# Nanobody substitutions against the molybdopterin synthase sulfur carrier subunit

Target, the bacterial molybdopterin synthase sulfur carrier subunit: MKIAFKLFASLADYLPAERKGNRVDLEVSSGTTVGELVRRFQVPERSAHLVLVNGVFVPAAERDRRTLADGDELAVWPPIAGG

Starting nanobody, numbered sequentially along the chain: EVQLVESGGGLVQAGGSLRLFCAASGFTSNVIMDAWLRQAPGKRREWVADILPDGTTLYADSVKDRFTISRDNAKNTVSLQMNSLKPEDTAIYFCARALRGNIGAIYEGLGGFDYWGQGTQVTVSS

Backbone model:
């Protein structure tokens, strides 16, 4: 299944070279979860402050249970803190 | 009609405490983030704290361990408890809400917040 993976602000540094801006289109196996995908790109858990699937908030406790579907957009933002 | 209204500001001596409130009305269930921001005289507006729908909180280093953001869903309010206040905390304090779609701009100048209150003045005297 195909999904769009977006990493915002400083998190874009975790995306691979074939990214288009802050986005990479991925083919993932059935049953892949939000948490699994974040870890696959080595985004530290504490750096993944806000997580949305198709613009809908995914609670931190649900990330390892929230499976992705074909056409989903997973977006991750870091802490706002400047500093 | 979507509205945020801040209250609880005032004059307090250094070392004192204040609790700010942000009352929200007319809001939808698609809220992604509630935040407090502040603007000191002659400075840019800066992020202070935020709270996510699951209750996850985060704080600017300058206020960590002194300020606590909380939300009361029954009253549709967001609060900021401010302890051990310093003169450097003197500012107009704003509550703000972000919905889907604009959050990325927050990191580039706070433009990702969709709704803002009018602000409440906090003045900390030495």
């Amino acid at each position: 299944m195909k999904i769009a993976f977006k990493l915002f602000a400083s998190l874009a540094d975790y995306l691979p070279a074939e990214r288009k801006g802050n986005r990479v289109d991925l083919e993932v196996s059935s049953g892949t979860t939000v948490g699994e995908l974040v870890r696959r790109f080595q985004v530290p858990e504490r750096s993944a402050h806000l997580v949305l699937v198709n613009g809908v908030f995914v609670p931190a406790a649900e990330r390892d249970r929230r499976t992705l579907a074909d056409g989903d957009e997973l977006a991750v933002w870091p802490p706002i803190a400047g500093g | 009609e979507v509205q945020l209204v801040e209250s609880g500001g005032g004059l307090v001596q250094a070392g004192g405490s204040l609790r700010l409130f942000c009352a929200a009305s007319g809001f939808t269930s698609n809220v992604i983030m509630d935040a407090w921001l502040r603007q000191a005289p002659g400075k840019r507006r800066e992020w202070v704290a935020d709270i996510l729908p699951d209750g996850t909180t985060l704080y600017a280093d300058s206020v960590k361990d002194r300020f606590t953001i909380s939300r009361d869903n029954a009253k549709n309010t967001v609060s900021l408890q401010m302890n051990s206040l310093k003169p450097e905390d003197t500012a107009i304090y704003f509550c703000a809400r972000a919905l889907r779609g604009n959050i990325g701009a927050i990191y580039e100048g706070l433009g990702g917040f969709d709704y803002w209150g009018q602000g409440t003045q906090v003045t900390v005297s030495s």

All structures and binding effects here are predicted by computation, not measured in experiments.

## The loops around target Leu50 and Trp77

Q: What does Ile32Val/Leu58Ala/Gly104Pro, spanning all three CDRs, do to the starting nanobody?

A: It is expected to enhance affinity and becomes the reference, on which further variants are built. In CDR3, Gly104 only grazes target Trp77, whereas proline rests against both Trp77 and Phe8. The smaller Val32 eases away from target Leu50 and Leu52, and Ala58 keeps target His49 but loses Pro79. Proline's ring plausibly suits the aromatic patch, though its contribution is not isolated.

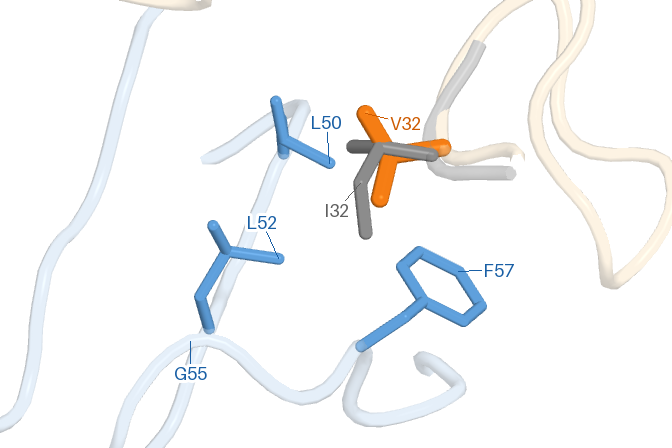
Ile32Val near target Leu50 and Leu52, with the old side chain gray, the new one orange and target residues blue. Throughout, dashed lines are the polar contacts of just the one model drawn; some don't hold up in repeat predictions, and the text doesn't count them.

Q: How does Val32Thr/Pro104Leu/Tyr107Phe compare?

A: This variant is inferior by the score. Leu104 keeps target Phe8 but loses Trp77, and Phe107 stays packed but lacks tyrosine's hydrogen bond to the target Pro78 backbone. These losses may outweigh the added contacts, including Thr32 with target Leu50 and Arg100 with target Val56.

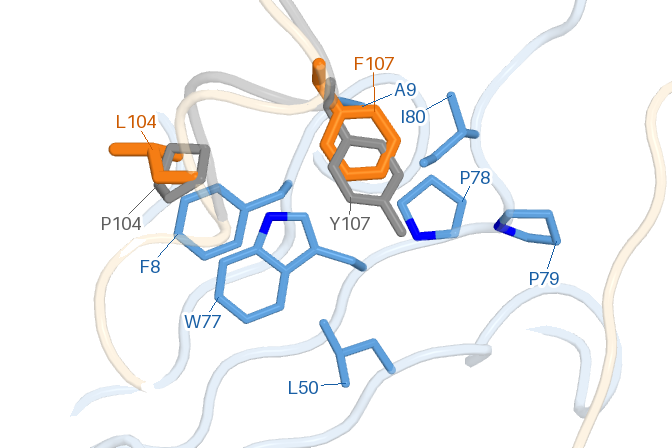
Tyr107Phe and Pro104Leu beside target Phe8, Trp77 and Pro78.

Q: What follows from Asp50His in CDR2 together with Ile103Tyr/Tyr107Trp in CDR3?

A: By the model, binding is less likely. His50 and Trp107 preserve the hydrogen bonds to target His49 and Pro78, while Tyr103 trades target Leu50 for Phe8. Binder Trp47, Ala58 and Pro104 lose contact with target Ala81, His49 and Phe8, respectively, suggesting that the bulkier rings disturb the surrounding fit.

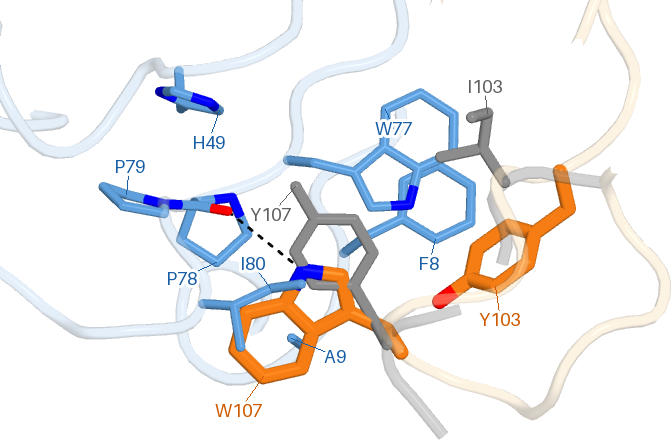
Tyr107Trp and Ile103Tyr with target Phe8, Trp77, Pro78 and Ile80.

Q: What is the effect of Thr57Arg/Ile103Glu?

A: Predicted affinity is about the same, and the reference stays. CDR2 position 57 only brushes target His49 with either side chain. Glu103 gives up target Leu50 but still lies against Trp77, perhaps through the nonpolar part of its side chain.

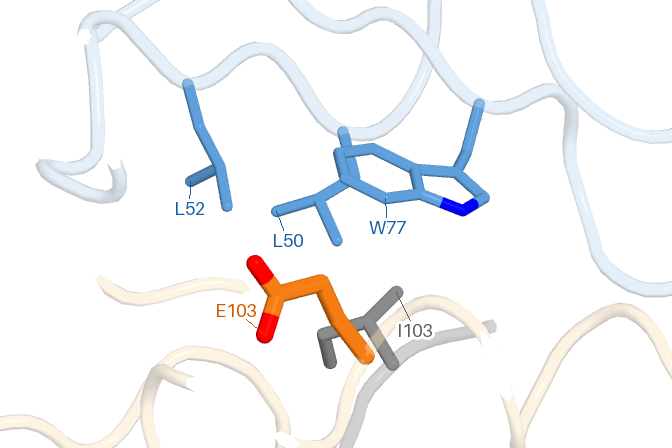
Ile103Glu near target Leu50, Leu52 and Trp77.

## CDR2 and the surface from target His49 to Ala60

Q: How does Asp54Trp/Leu110Met fare?

A: It is far less likely to bind, by the model. In the reference, Asp54 sits against target Phe57 and Pro59 and hydrogen-bonds to the Ala60 backbone, while CDR3 Leu110 hardly reaches target Ile80. The variant cannot be placed reliably, so its contacts are unknown. Replacing a small hydrogen-bond acceptor with a bulky ring is a plausible cause.

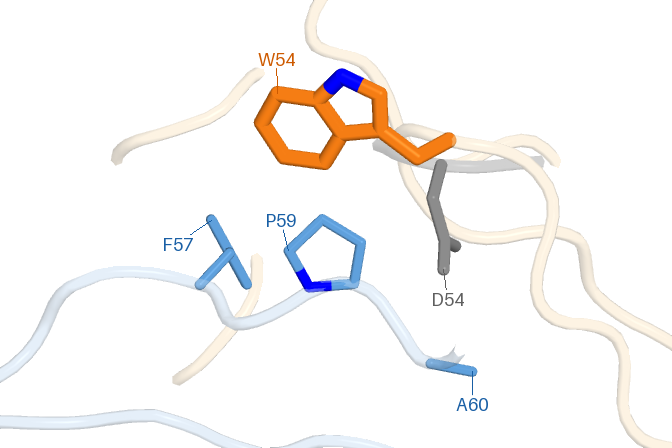
Asp54Trp beside target Phe57, Pro59 and Ala60.

Q: What happens with Met33Val/Thr56Leu?

A: The pair is expected to reduce affinity. In CDR1, Met33 reaches target Ile80, but the shorter valine finds no lasting partner. Leu56 meets target His49 more fully than threonine does, apparently without making up for the lost hydrophobic contact, though either substitution could be responsible.

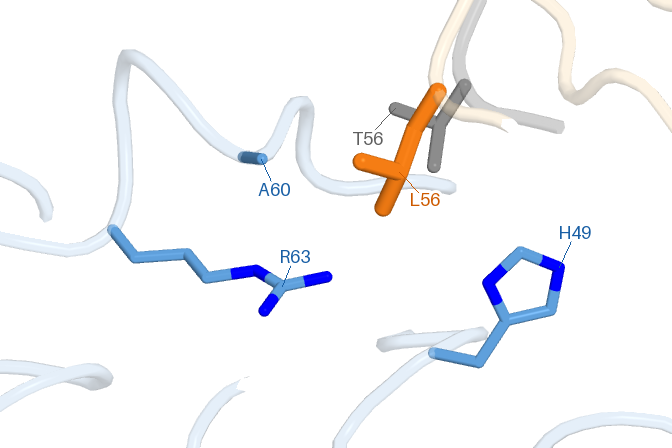
Thr56Leu with target His49, Ala60 and Arg63.

Q: Where does Asp50Asn/Asp54Val/Arg100Trp stand?

A: By the score it is far inferior, and no dependable binding arrangement emerges. Each replaced residue makes a hydrogen bond in the reference: Asp50 to target His49, Asp54 to the target Ala60 backbone, and Arg100 to the target Gly55 backbone. Disrupting these polar links could explain the drop, but their shares cannot be separated.

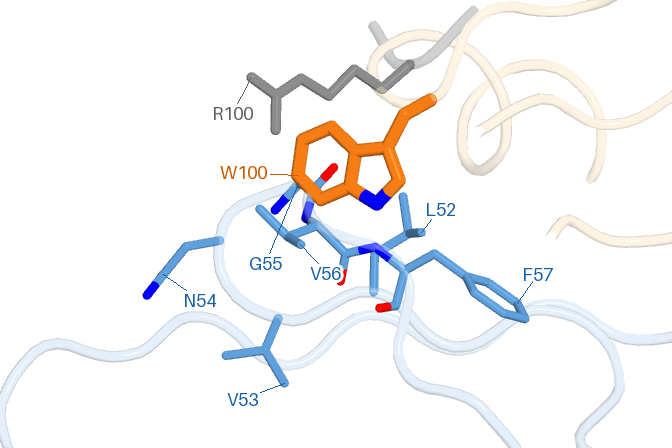
Arg100Trp, laid onto the reference's pose, near target Gly55 and Val56.

## CDR3, position 50 and the target's C-terminal stretch

Q: What does Arg100Gln/Pro104Arg/Tyr107Gly do?

A: The variant is about as likely to bind, by the model, and is not carried forward. Arg104 loses target Phe8 and Trp77. Gly107 merely skims target Phe8, giving up tyrosine's broad packing and its hydrogen bond. Meanwhile Gln100 lies against target Gly55 and Val56, Asp50 adds packing with target His49, and Ile103 reaches target Leu52. These gains may compensate, but the contacts do not fully explain the tolerance.

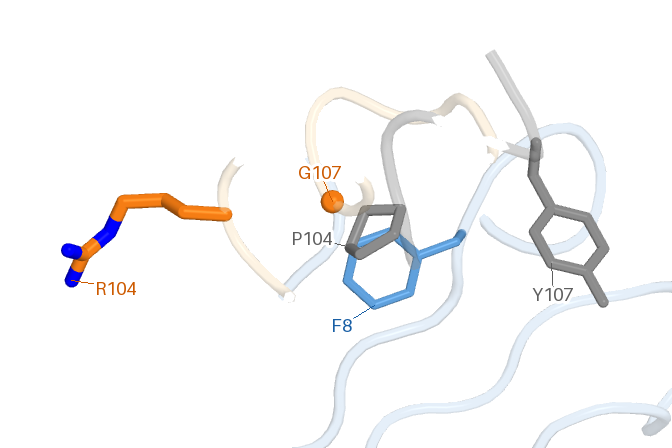
Tyr107Gly and Pro104Arg near target Phe8, with the old binder laid onto the new pose.

Q: How does Ile103Val/Pro104Gly compare?

A: It is level by the score, so the reference stands. Valine keeps isoleucine's contacts with target Leu50 and Trp77. Gly104 loses target Phe8 and most of its contact with Trp77, while Asp50 gains packing with target His49. Proline is evidently dispensable in this combination.

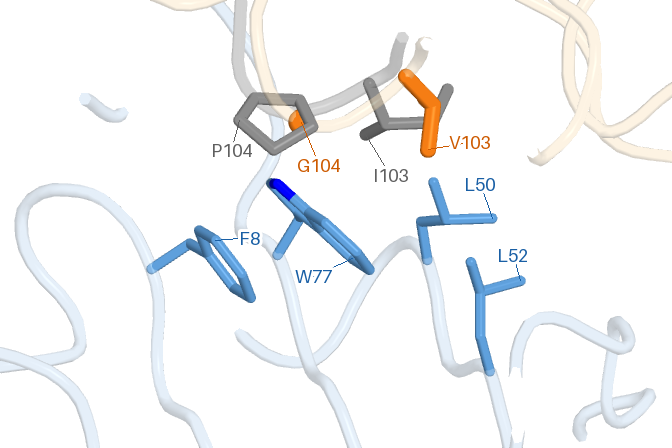
Ile103Val and Pro104Gly with target Phe8, Leu50 and Trp77.

Q: What comes of Asp50Leu/Tyr107Thr?

A: A large reduction in affinity is expected, and the model cannot settle on a complex. Leucine's side chain cannot reproduce the hydrogen bond from Asp50 to target His49, and threonine is probably too short to cover tyrosine's patch. Since glycine is tolerated at 107 in one combination, suspicion falls more on position 50.

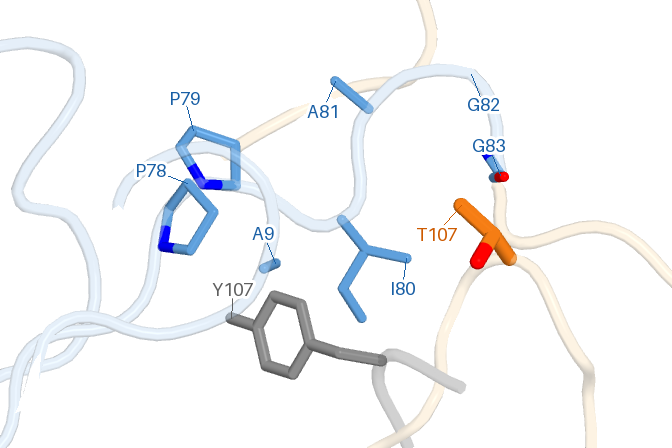
Tyr107Thr, laid onto the reference's pose, beside target Ala9, Pro78 and Ile80.

Q: How does Asp50Thr/Pro104Ala fare?

A: Binding is far less likely, by the model, which finds no trustworthy placement. The substitutions replace the binder's hydrogen-bond partner for target His49 and the ring lying against target Phe8 and Trp77. Other variants lose that proline without a net cost, which again points toward Asp50.

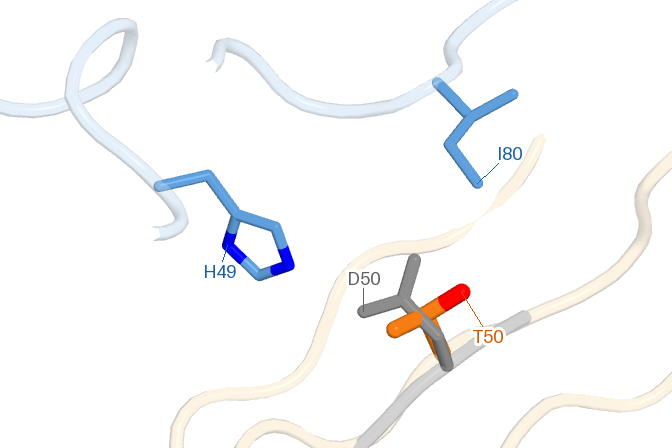
Asp50Thr, laid onto the reference's pose, with target His49 and Ile80.

Q: What is the effect of Thr28Val/Ile103Val?

A: This variant is superior by the score and becomes the reference. CDR1 position 28 has no stable target contact before or after, and Val103 meets target Leu50 and Trp77 as isoleucine does. A compact hydrophobic side chain seems sufficient there, but the contacts neither explain the gain nor assign it to one substitution.

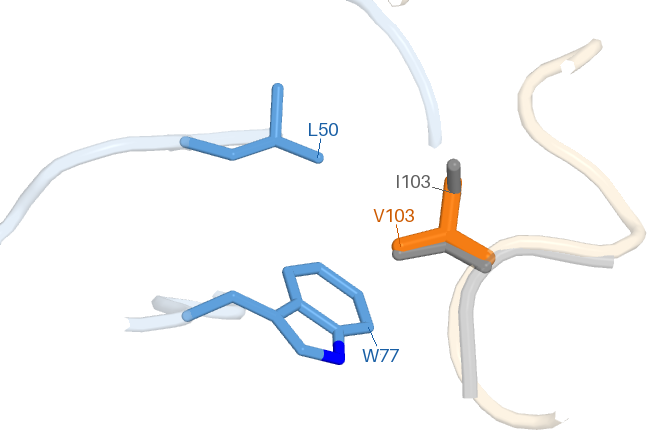
Ile103Val beside target Leu50 and Trp77.

## Around target His49

Q: What does Thr56Ser do in CDR2?

A: Expected affinity is essentially unchanged, and the reference keeps threonine. Both side chains lightly touch target His49, and serine also brushes Ala60. Elsewhere, Pro104 loses target Phe8. Threonine's methyl group appears to matter little at this edge of the interface.

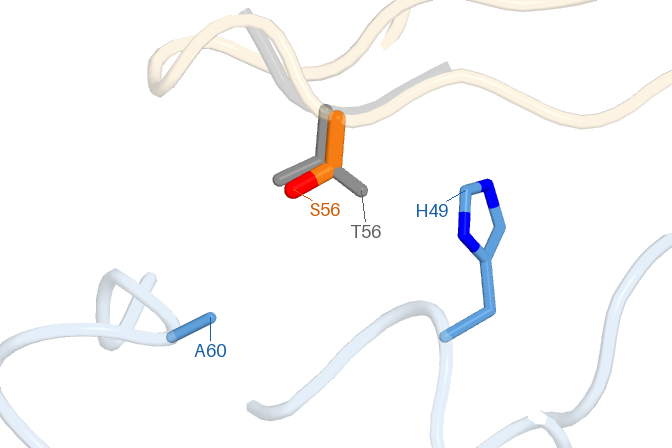
Thr56Ser near target His49 and Ala60.

Q: What happens with Asp50Thr alone?

A: It is expected to reduce affinity sharply, and no reliable complex is predicted. This isolates position 50, where aspartate hydrogen-bonds to target His49. Threonine is polar but uncharged and branched near the backbone, so it probably lacks the reach or charge that this histidine favors.

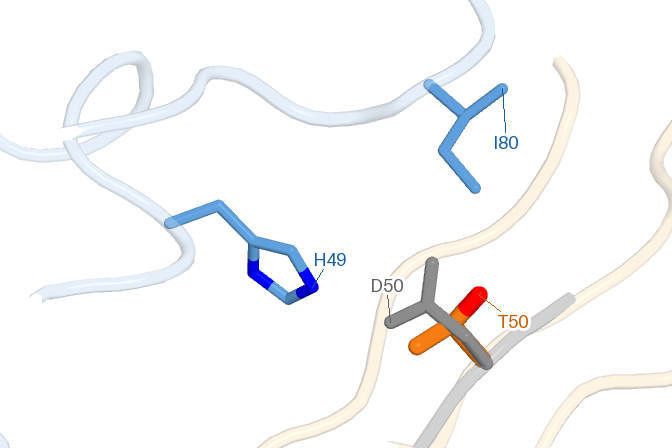
Asp50Thr beside target His49 and Ile80, with the variant laid onto the reference's pose.

## CDR3 at target Pro78 and Gly55

Q: Where does Tyr107Ser stand?

A: By the score, it is inferior. Tyrosine covers target Trp77, Pro78 and Ile80 and hydrogen-bonds to the Pro78 backbone, whereas serine only grazes target Ala9. A new contact between Val103 and target Leu52 apparently falls short of replacing these. The earlier tolerance of glycine may therefore depend on the other CDR3 residues in that variant.

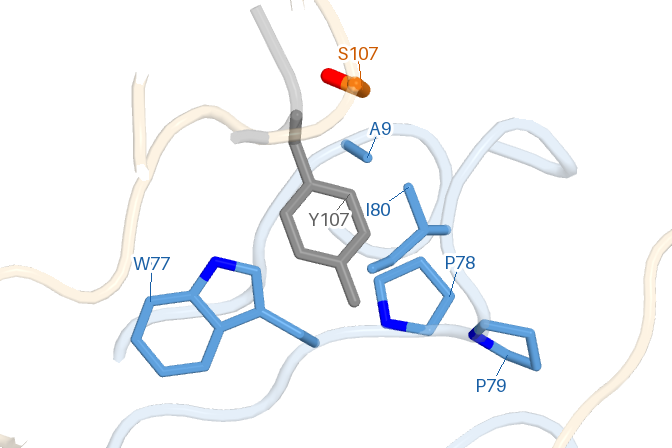
Tyr107Ser with target Ala9, Trp77, Pro78 and Ile80.

Q: How does Arg100Pro compare?

A: The variant is more likely to bind, by the model, and becomes the reference. Arg100 rests against target Gly55, without the hydrogen bond it makes in the earlier reference. Proline keeps that contact, and Val32 now settles against target Leu52. The ring may restrain CDR3 in a suitable shape while sacrificing little.

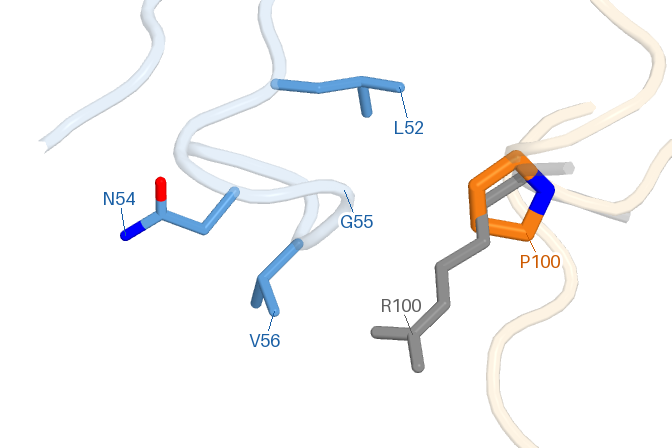
Arg100Pro near target Leu52, Gly55 and Val56.

## The whole interface

The best design overall carries Thr28Val/Ile32Val/Leu58Ala/Arg100Pro/Ile103Val/Gly104Pro. It is far superior to the start by the score, and its interface is predicted with confidence.

Final nanobody: EVQLVESGGGLVQAGGSLRLFCAASGFVSNVVMDAWLRQAPGKRREWVADILPDGTTAYADSVKDRFTISRDNAKNTVSLQMNSLKPEDTAIYFCARALPGNVPAIYEGLGGFDYWGQGTQVTVSS

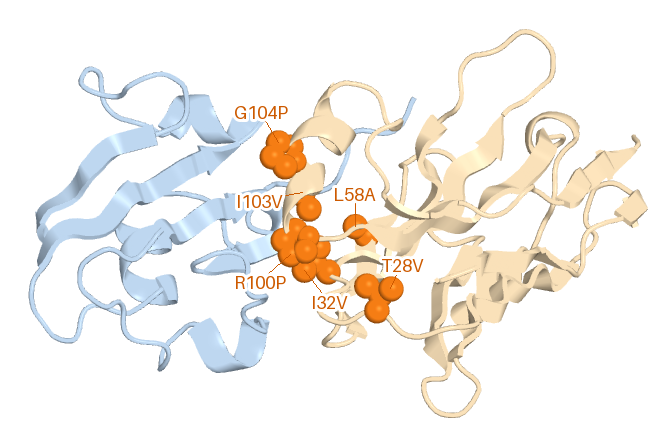
The final complex, with the target pale blue, the binder pale orange and side chains that differ from the start as orange spheres.

The predictions favor a binder with aspartate at 50, hydrogen-bonded to target His49. They also favor Asp54 at the target Ala60 backbone, although that evidence comes only from combined substitutions. Around these polar anchors, binder Leu52 and Pro53 cover target Phe57, while binder Met33, Trp47 and Ile106 surround target Ile80. Of these packing residues, only Met33 is varied.

In CDR3, the preferred set is proline at 100, a compact hydrophobic residue at 103 for target Leu50 and Trp77, and tyrosine at 107 for packing and a backbone hydrogen bond. Pro104 fits target Phe8 and Trp77 but is replaceable in some combinations.

The predictions argue most clearly against replacing Asp50, and against shrinking Tyr107 to serine on its own. More tentatively, they disfavor hydrophobic residues at 54, shortening Met33, and crowding several larger rings into the interface at once.